Biochemist: The target is HsaB, the reductase subunit of a flavin-dependent monooxygenase from Actinomycetes: MEPVVQVDEISEATFKSVLSRFCSGVTVITALSGDQPIGFSCQSFSSLSLDPPRVCFFPARTSTSWPRIREVGRFCVNILAHDQADVCRALARSGTDKFAGVDWELSGNGSPRLSGALASIDCELDREVDGGDHTIVIARVTALAEHSEQAPLLFYRSSFERLHGH

The starting binder is a nanobody: QVQLQESGGGSVQAGGSLKLSCAASGRTFDIYIMGWFRQAPGQDREFVATITKDGRANYADSVKGRFTISRDNAKNTGYLQMNSLKPEDTAVYYCAANLRRRRRSPSKRVYWGQGTQVTVSS

Here is the predicted structure of the unmutated complex.
Amino acid sequence: MEPVVQVDEISEATFKSVLSRFCSGVTVITALSGDQPIGFSCQSFSSLSLDPPRVCFFPARTSTSWPRIREVGRFCVNILAHDQADVCRALARSGTDKFAGVDWELSGNGSPRLSGALASIDCELDREVDGGDHTIVIARVTALAEHSEQAPLLFYRSSFERLHGH
Amino acid sequence: QVQLQESGGGSVQAGGSLKLSCAASGRTFDIYIMGWFRQAPGQDREFVATITKDGRANYADSVKGRFTISRDNAKNTGYLQMNSLKPEDTAVYYCAANLRRRRRSPSKRVYWGQGTQVTVSS
């Protein structure tokens, strides 16, 4: 029987360890700033509403990419396939041209749609709500598509994982 | 060397119309998804419209109802019909497209044209 850790004793490490037990897919959020592709890797993604169609994700306030994407206001959520861990790593880095060696095409709203992604969701920014050291981004869905029957890239206990048998 | 060639830009009075064209100049490439972007002086390039290979169009809010994107797949050419032009539409207009090498599965890439100037006078 494990003791419950109280709020005044929660370290960053404990918080991340506990939360990492919640397995997730992995996304990359992409936009064009001028003619330059920008983006960041994001596991904190969810569907939000069917009618009207909305999704959400939670960028850190320290993100250097999200403020630039916010300014564009139009972006693509790319759901990564199991063989795209390197793409996730490239888009998780800060401060450099992260799209070197990353293939992409125009989506319907003019955002980068990453080649090889499992699915894509074209979005427009609806609003952003305070969440503490992260914000809650609510986005309107303007188009979406499935591109592949491949298995997803998974993130579990701070590691990339695959579905069993894949 | 030039992958996409825009044409049809020029000067027009407010309320007027222009039609832009974008053609792939390489014999081995087909336009897959194409779009138009524009850049006004002192501003970043912004999205205007896209059209898929099967003809589905999407528009920036600022141009909906005034601009129409279309394409002729047989001619490997896209078009932007711009009606009810406003001084705020003054910009260099760029064609952008995913090109695909015929009968190959090359990596998909976005190519840009060199731009064509549109000037709308009050």

Where does it sit?

Structural biologist: All the structures and binding effects here are predicted rather than measured. Numbering runs sequentially along each chain, not by an antibody scheme.

The nanobody covers the target's W104 to G110 stretch and neighbouring strands and loops. Binder I33, F37 and V110 surround target L106, while binder N98 hydrogen-bonds to its backbone. In CDR2, T50 and N58 hydrogen-bond to the backbone of target G108. From the framework, F47 rests against target R74, N109 and G110, W112 against target L32, and R45 forms a salt bridge with target D35.

Biochemist: I'm deciding whether to order I33V+T50D+S107Y+K108R. Does it bind better or worse than the starting design?

Structural biologist: Far worse; predicted binding drops sharply, and no reliable pose emerges. Binder S107 and K108 had little contact to lose. T50D may put a carboxylate against the backbone of target G108, but no mutation can be singled out.

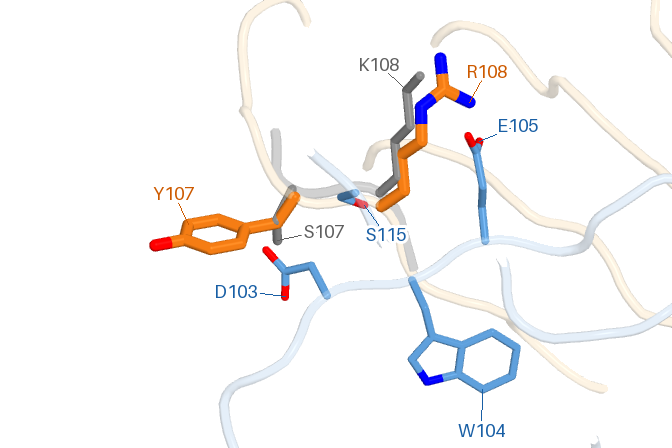
K108R and S107Y laid onto the earlier pose, with old side chains gray, new ones orange, and target D103, W104, E105 and S115 blue. In every panel, a dashed line is a polar contact in that particular model; the discussion ignores those that don't recur across predictions.

Biochemist: Does the binder do better with Y32F+T50S+N58L+A97T?

Structural biologist: No, it is predicted to be far worse, with no settled placement. Leucine cannot make the side-chain hydrogen bond that binder N58 offers target G108, which may contribute.

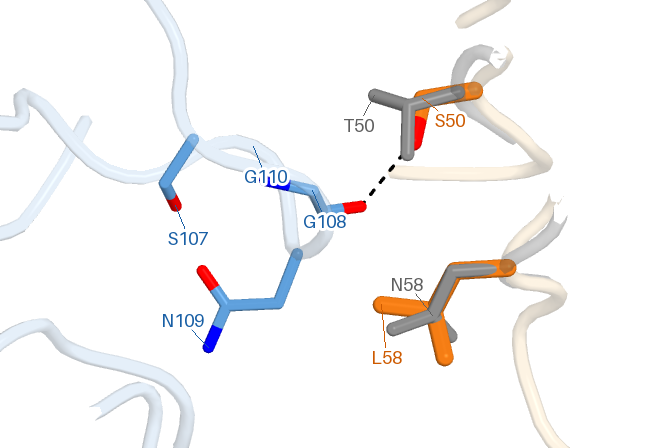
T50S and N58L beside target S107 through G110.

Biochemist: How should G35M+T50S+A97I+S107K rank against the running best?

Structural biologist: Below it, in the predictions. Binder M35 and N98 gain packing against target L106, while I97 loses alanine's faint touch there. Binder S50 keeps the hydrogen bond to target G108 but loses threonine's packing. These mixed changes don't clearly explain the drop.

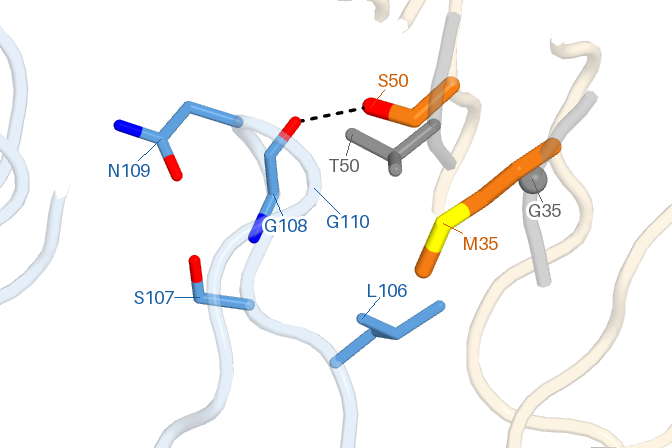
T50S and G35M with target L106 through G110.

Biochemist: Would ordering V110Y get me a better or worse binder?

Structural biologist: Worse; computed binding drops. This CDR3 valine fits against target W104, E105 and L106. Tyrosine leaves the pose uncertain, perhaps because its ring is too large for that space.

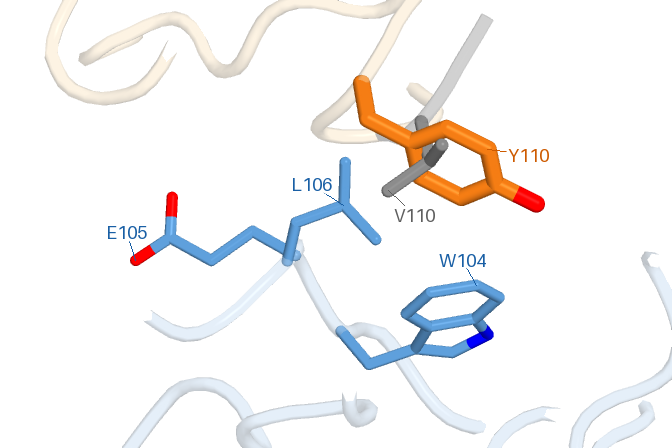
V110Y with target W104, E105 and L106.

Biochemist: Does T50S+A96W+S107Y+K108I improve binding?

Structural biologist: No, it is modelled as far worse and cannot be placed reliably. Binder A96 only grazes target L106, and tryptophan might crowd the base of CDR3, though the accompanying mutations could also matter.

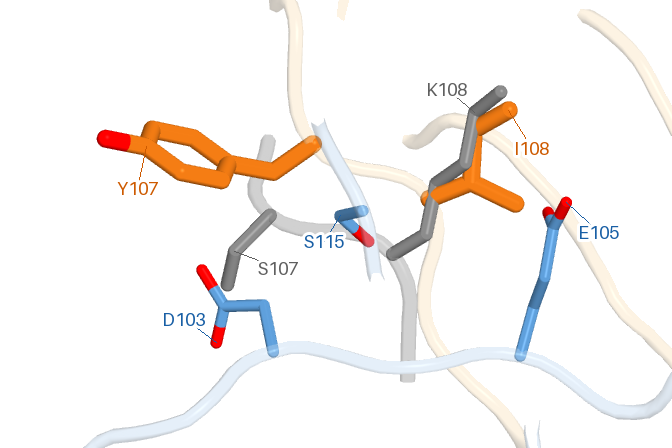
K108I and S107Y near target D103, E105 and S115.

Biochemist: Where does I33V+G35T+N58H+N98L rank?

Structural biologist: Far below the running best in predicted binding, without a dependable pose. Both replaced asparagines hydrogen-bond to the target backbone, at G108 and L106, so disturbing those bonds is a plausible cause.

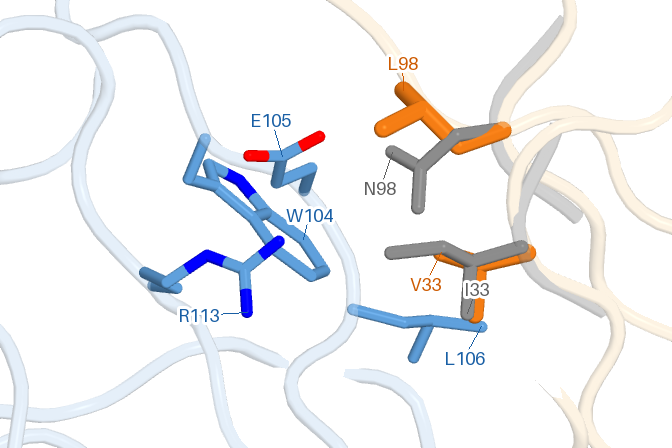
N98L and I33V laid onto the earlier pose, with target W104, E105, L106 and R113.

Biochemist: I'm considering G35N+T50N+S107T+V110T. Better or worse?

Structural biologist: Far worse; expected binding falls steeply, and the pose is unresolved. Binder positions 35 and 110 both border target L106, and polar groups may suit that hydrophobic side chain poorly. The binder's contact with target G108 could also suffer from T50N.

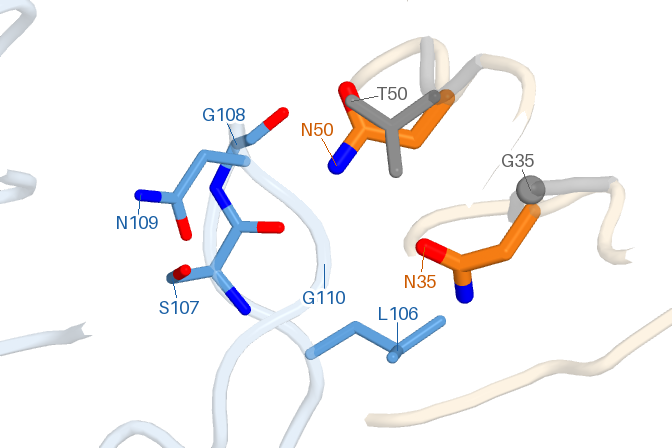
T50N and G35N overlaid on the earlier pose, beside target L106 through G110.

Biochemist: Is binding better with Y32W+I33V+N98W+S107D?

Structural biologist: No, the prediction is far worse, with no convincing arrangement. Binder N98 lies against target E105 while bonding to the L106 backbone. Bulky tryptophan probably cannot reproduce that fit, although its effect isn't isolated.

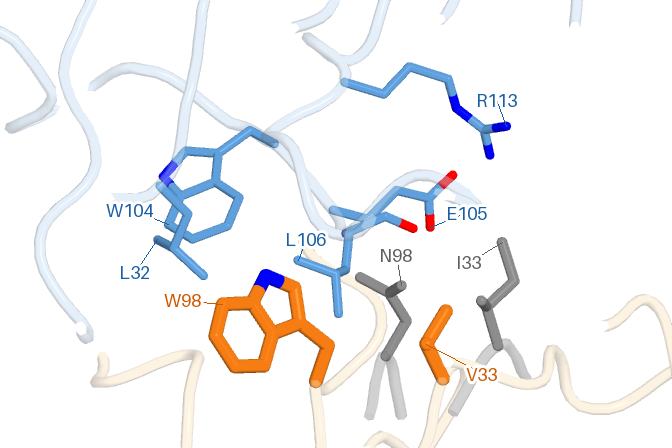
N98W and I33V with target W104, E105, L106 and R113.

Biochemist: How does A96M+S107N+K108R+R109K compare with the running best?

Structural biologist: It is predicted far below, with no trustworthy pose. These CDR3 residues touch the target lightly at most, so their contacts don't explain the loss. The starting design remains the running best.

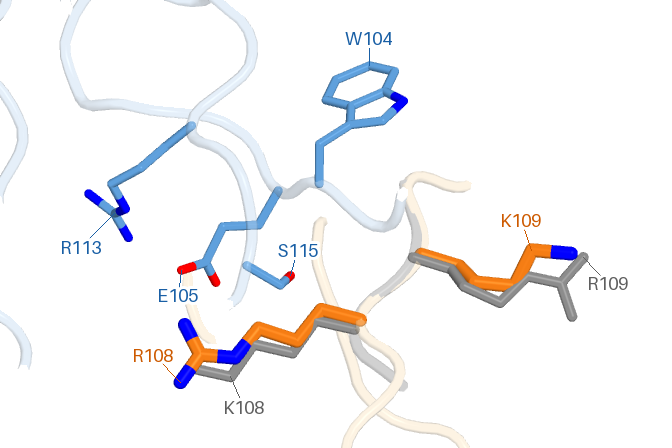
K108R and R109K overlaid on the earlier pose, near target W104, E105, R113 and S115.

Biochemist: If I order N58Y, should I expect better or worse binding?

Structural biologist: Far better; predicted binding improves greatly, making this the running best. The asparagine's bond to target G108 gives way to a ring lying against target R74, N109 and E124, with a hydrogen bond to E124. Tyrosine's reach and broad face probably account for the gain.

Elsewhere, binder D61 no longer sits near the like-charged target E124, and binder T50 loses its packing on target G108. Binder R100 gains a salt bridge with target E105, though it also approaches the positive target R113.

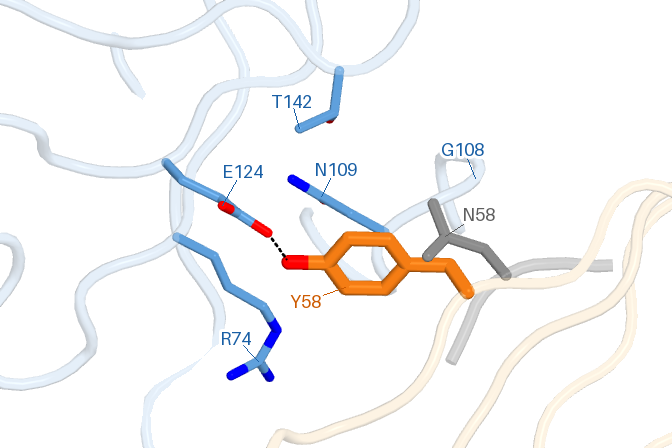
N58Y with target R74, G108, N109, E124 and T142.

Biochemist: With N58Y carried forward, does adding G35N help?

Structural biologist: No, computed binding is far worse, and the placement becomes unreliable. This CDR1 glycine just brushes target L106. Methionine here retained a pose in an earlier combination, so I suspect asparagine's polarity or shape more than size alone.

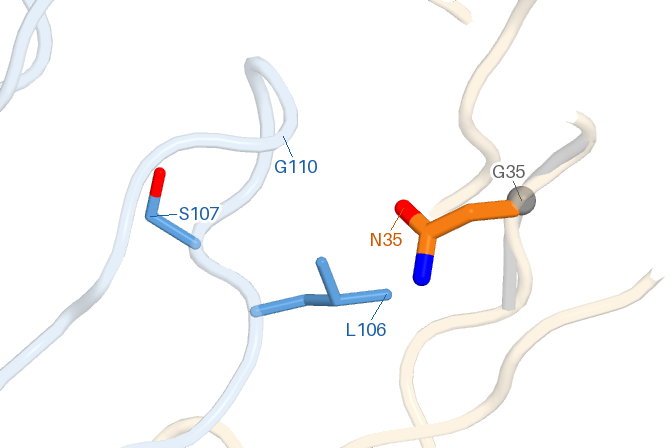
G35N laid onto the earlier pose, with target L106, S107 and G110.

Biochemist: How should Y58H be ranked?

Structural biologist: Far below the running best, by prediction. Histidine merely grazes target G108 and T142, giving up tyrosine's packing and its hydrogen bond to target E124. Binder D61 is again close to that glutamate. An aromatic ring alone seems insufficient without tyrosine's length and hydroxyl.

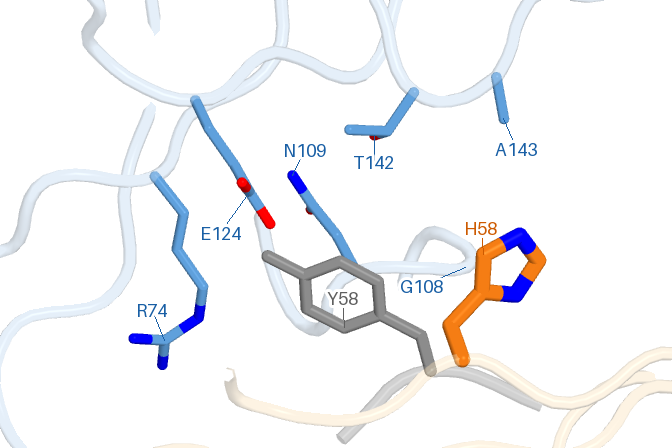
Y58H with target R74, G108, N109, E124 and T142.

Biochemist: I'm weighing an order for I33L. Better or worse?

Structural biologist: Neither; predicted binding is about the same, so it isn't kept. In the running best, binder I33 only skims target L106, whereas leucine packs against it. Binder K108 replaces R100 in pairing with target E105, but binder R45 loses its salt bridge to target D35, and binder Y58 its packing on target E124. The gains and losses may cancel.

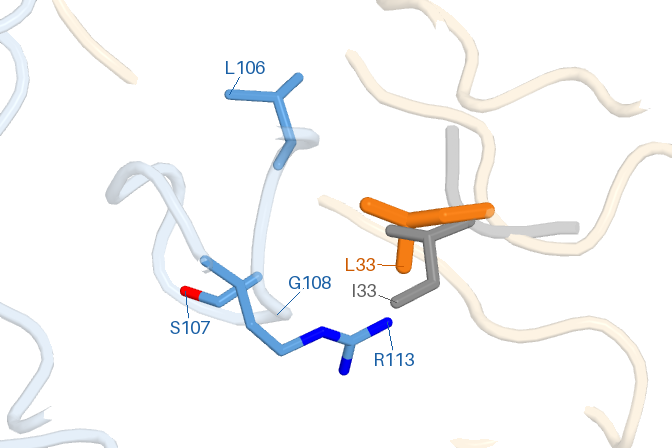
I33L with target L106, S107, G108 and R113.

Biochemist: Does it bind better with I33L+M34L+S107P+K108P?

Structural biologist: Yes, it is predicted to bind better and becomes the running best. Binder L33 meets target L106, and P108 lies against target E105, where lysine had leaned on target D103 and S115. Binder L34 and P107 make no lasting contact. Binder T50 and W112 regain packing, while R45's salt bridge and Y58's packing on target E124 are lost.

Since I33L alone was neutral, the other mutations appear necessary for the gain. The prolines may stiffen CDR3 in a suitable shape, but their effect can't be separated from M34L.

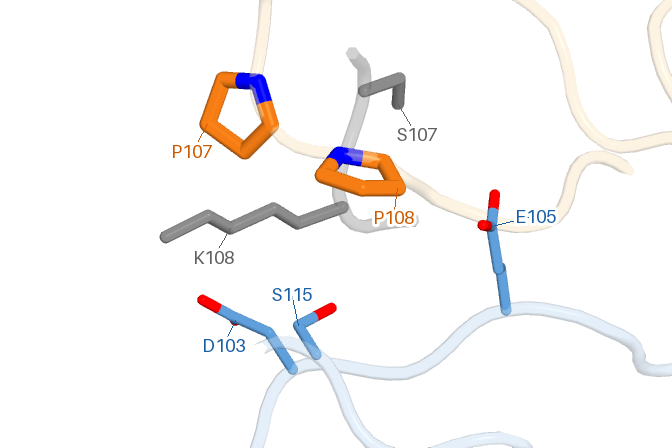
K108P and S107P near target D103, E105 and S115.

Biochemist: On that background, where does N98R rank?

Structural biologist: Far below the running best in modelled binding, with no clear pose. Binder N98 nestles against target E105 and L106 and bonds to the latter's backbone. Arginine could in principle pair with the glutamate, but is probably too long to preserve that geometry.

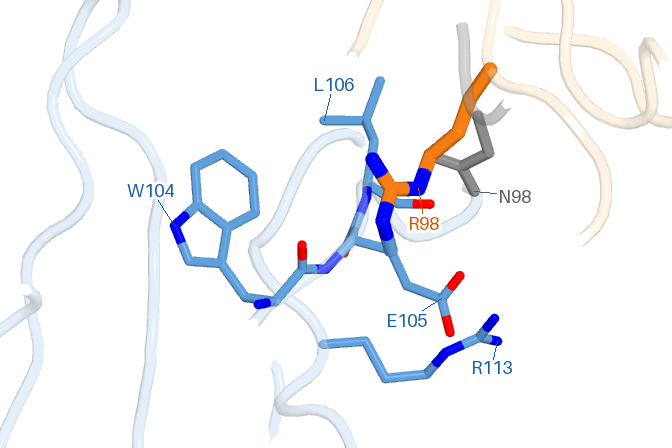
N98R with target W104, E105, L106 and R113.

Biochemist: Would N98A be a better or worse one to order?

Structural biologist: Far worse; predicted binding falls sharply, again without a reliable pose. Alanine should cause no crowding, so the likely loss is the amide itself, with its packing and its hydrogen bond to target L106.

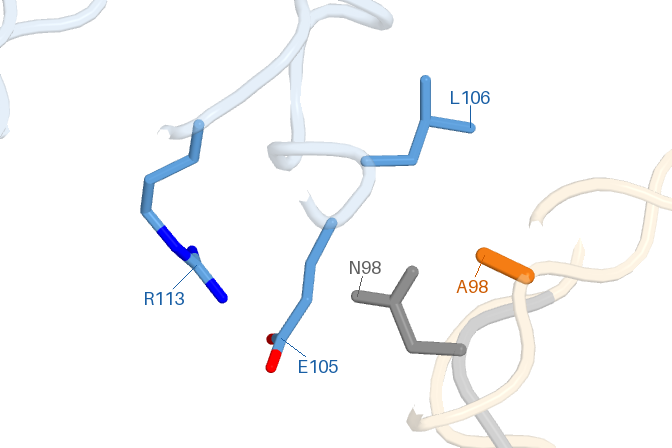
N98A with target E105, L106 and R113.

Biochemist: Does L33S+T50S+R109L+V110L bind better?

Structural biologist: No, it is computed to be far worse, and the pose shifts. Binder S33 touches target E105 and bonds to the L106 backbone, while binder S50 bonds to the backbone of target S107 instead of G108. Of valine's contacts, binder L110 keeps only target W104, and binder L109 has no stable partner.

Binder F47 also loses target R74, and binder Y58 loses target N109. New contacts elsewhere apparently don't compensate for these losses and the reduced packing around target L106.

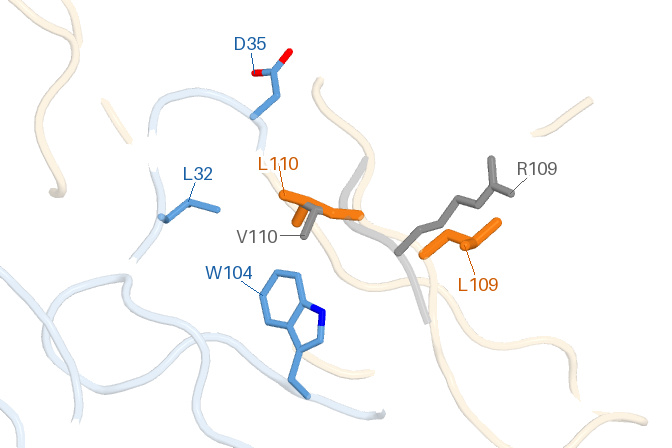
V110L and R109L, with the old binder laid onto the new pose, near target L32, D35 and W104.

Biochemist: How should T50L rank against the running best?

Structural biologist: Far below it in the predictions, with the placement uncertain. Threonine both touches target G108 and hydrogen-bonds to its backbone. Leucine removes the hydroxyl and adds bulk, and either could disrupt that close approach.

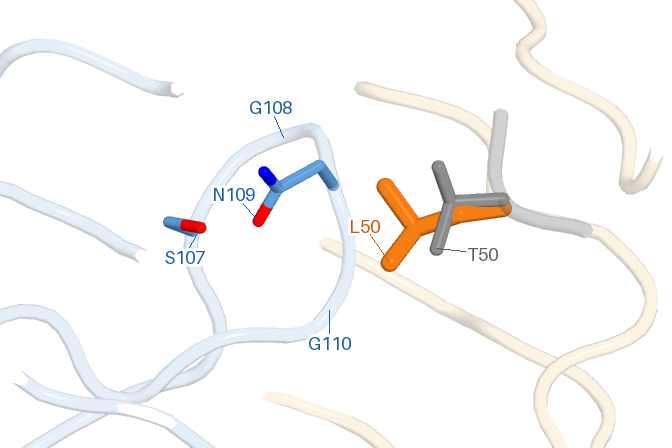
T50L beside target S107 through G110.

Biochemist: Which design comes out best overall?

Structural biologist: The one carrying I33L+M34L+N58Y+S107P+K108P. It is predicted to bind far better than the start, with a confidently modelled interface: QVQLQESGGGSVQAGGSLKLSCAASGRTFDIYLLGWFRQAPGQDREFVATITKDGRAYYADSVKGRFTISRDNAKNTGYLQMNSLKPEDTAVYYCAANLRRRRRSPPPRVYWGQGTQVTVSS

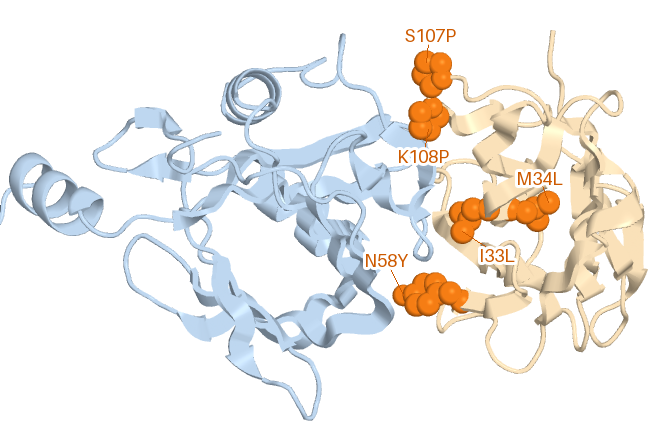
The whole final complex, with the target pale blue, the binder pale orange, and side chains that differ from the start as orange spheres.

Biochemist: So what does this target want from a binder?

Structural biologist: The predictions favor hydrophobic packing around target L106, combined with compact polar side chains that meet the target backbone. Binder L33, F37 and V110 supply the packing, while binder N98 and T50 bond to target L106 and G108, respectively. Binder position 58 favors tyrosine, the clearest single gain, which rests against target R74, N109 and T142 and bonds to E124.

Framework F47, R45 and W112 complete the interface, though no variant tests them. Prolines at binder 107 and 108 are favored as part of a combination with L33 and L34.

On the binder, the predictions argue against alanine or arginine at 98, leucine at 50, histidine at 58, asparagine at 35 and tyrosine at 110. They also suggest caution at lightly contacting positions, where mutations can still cost the whole pose.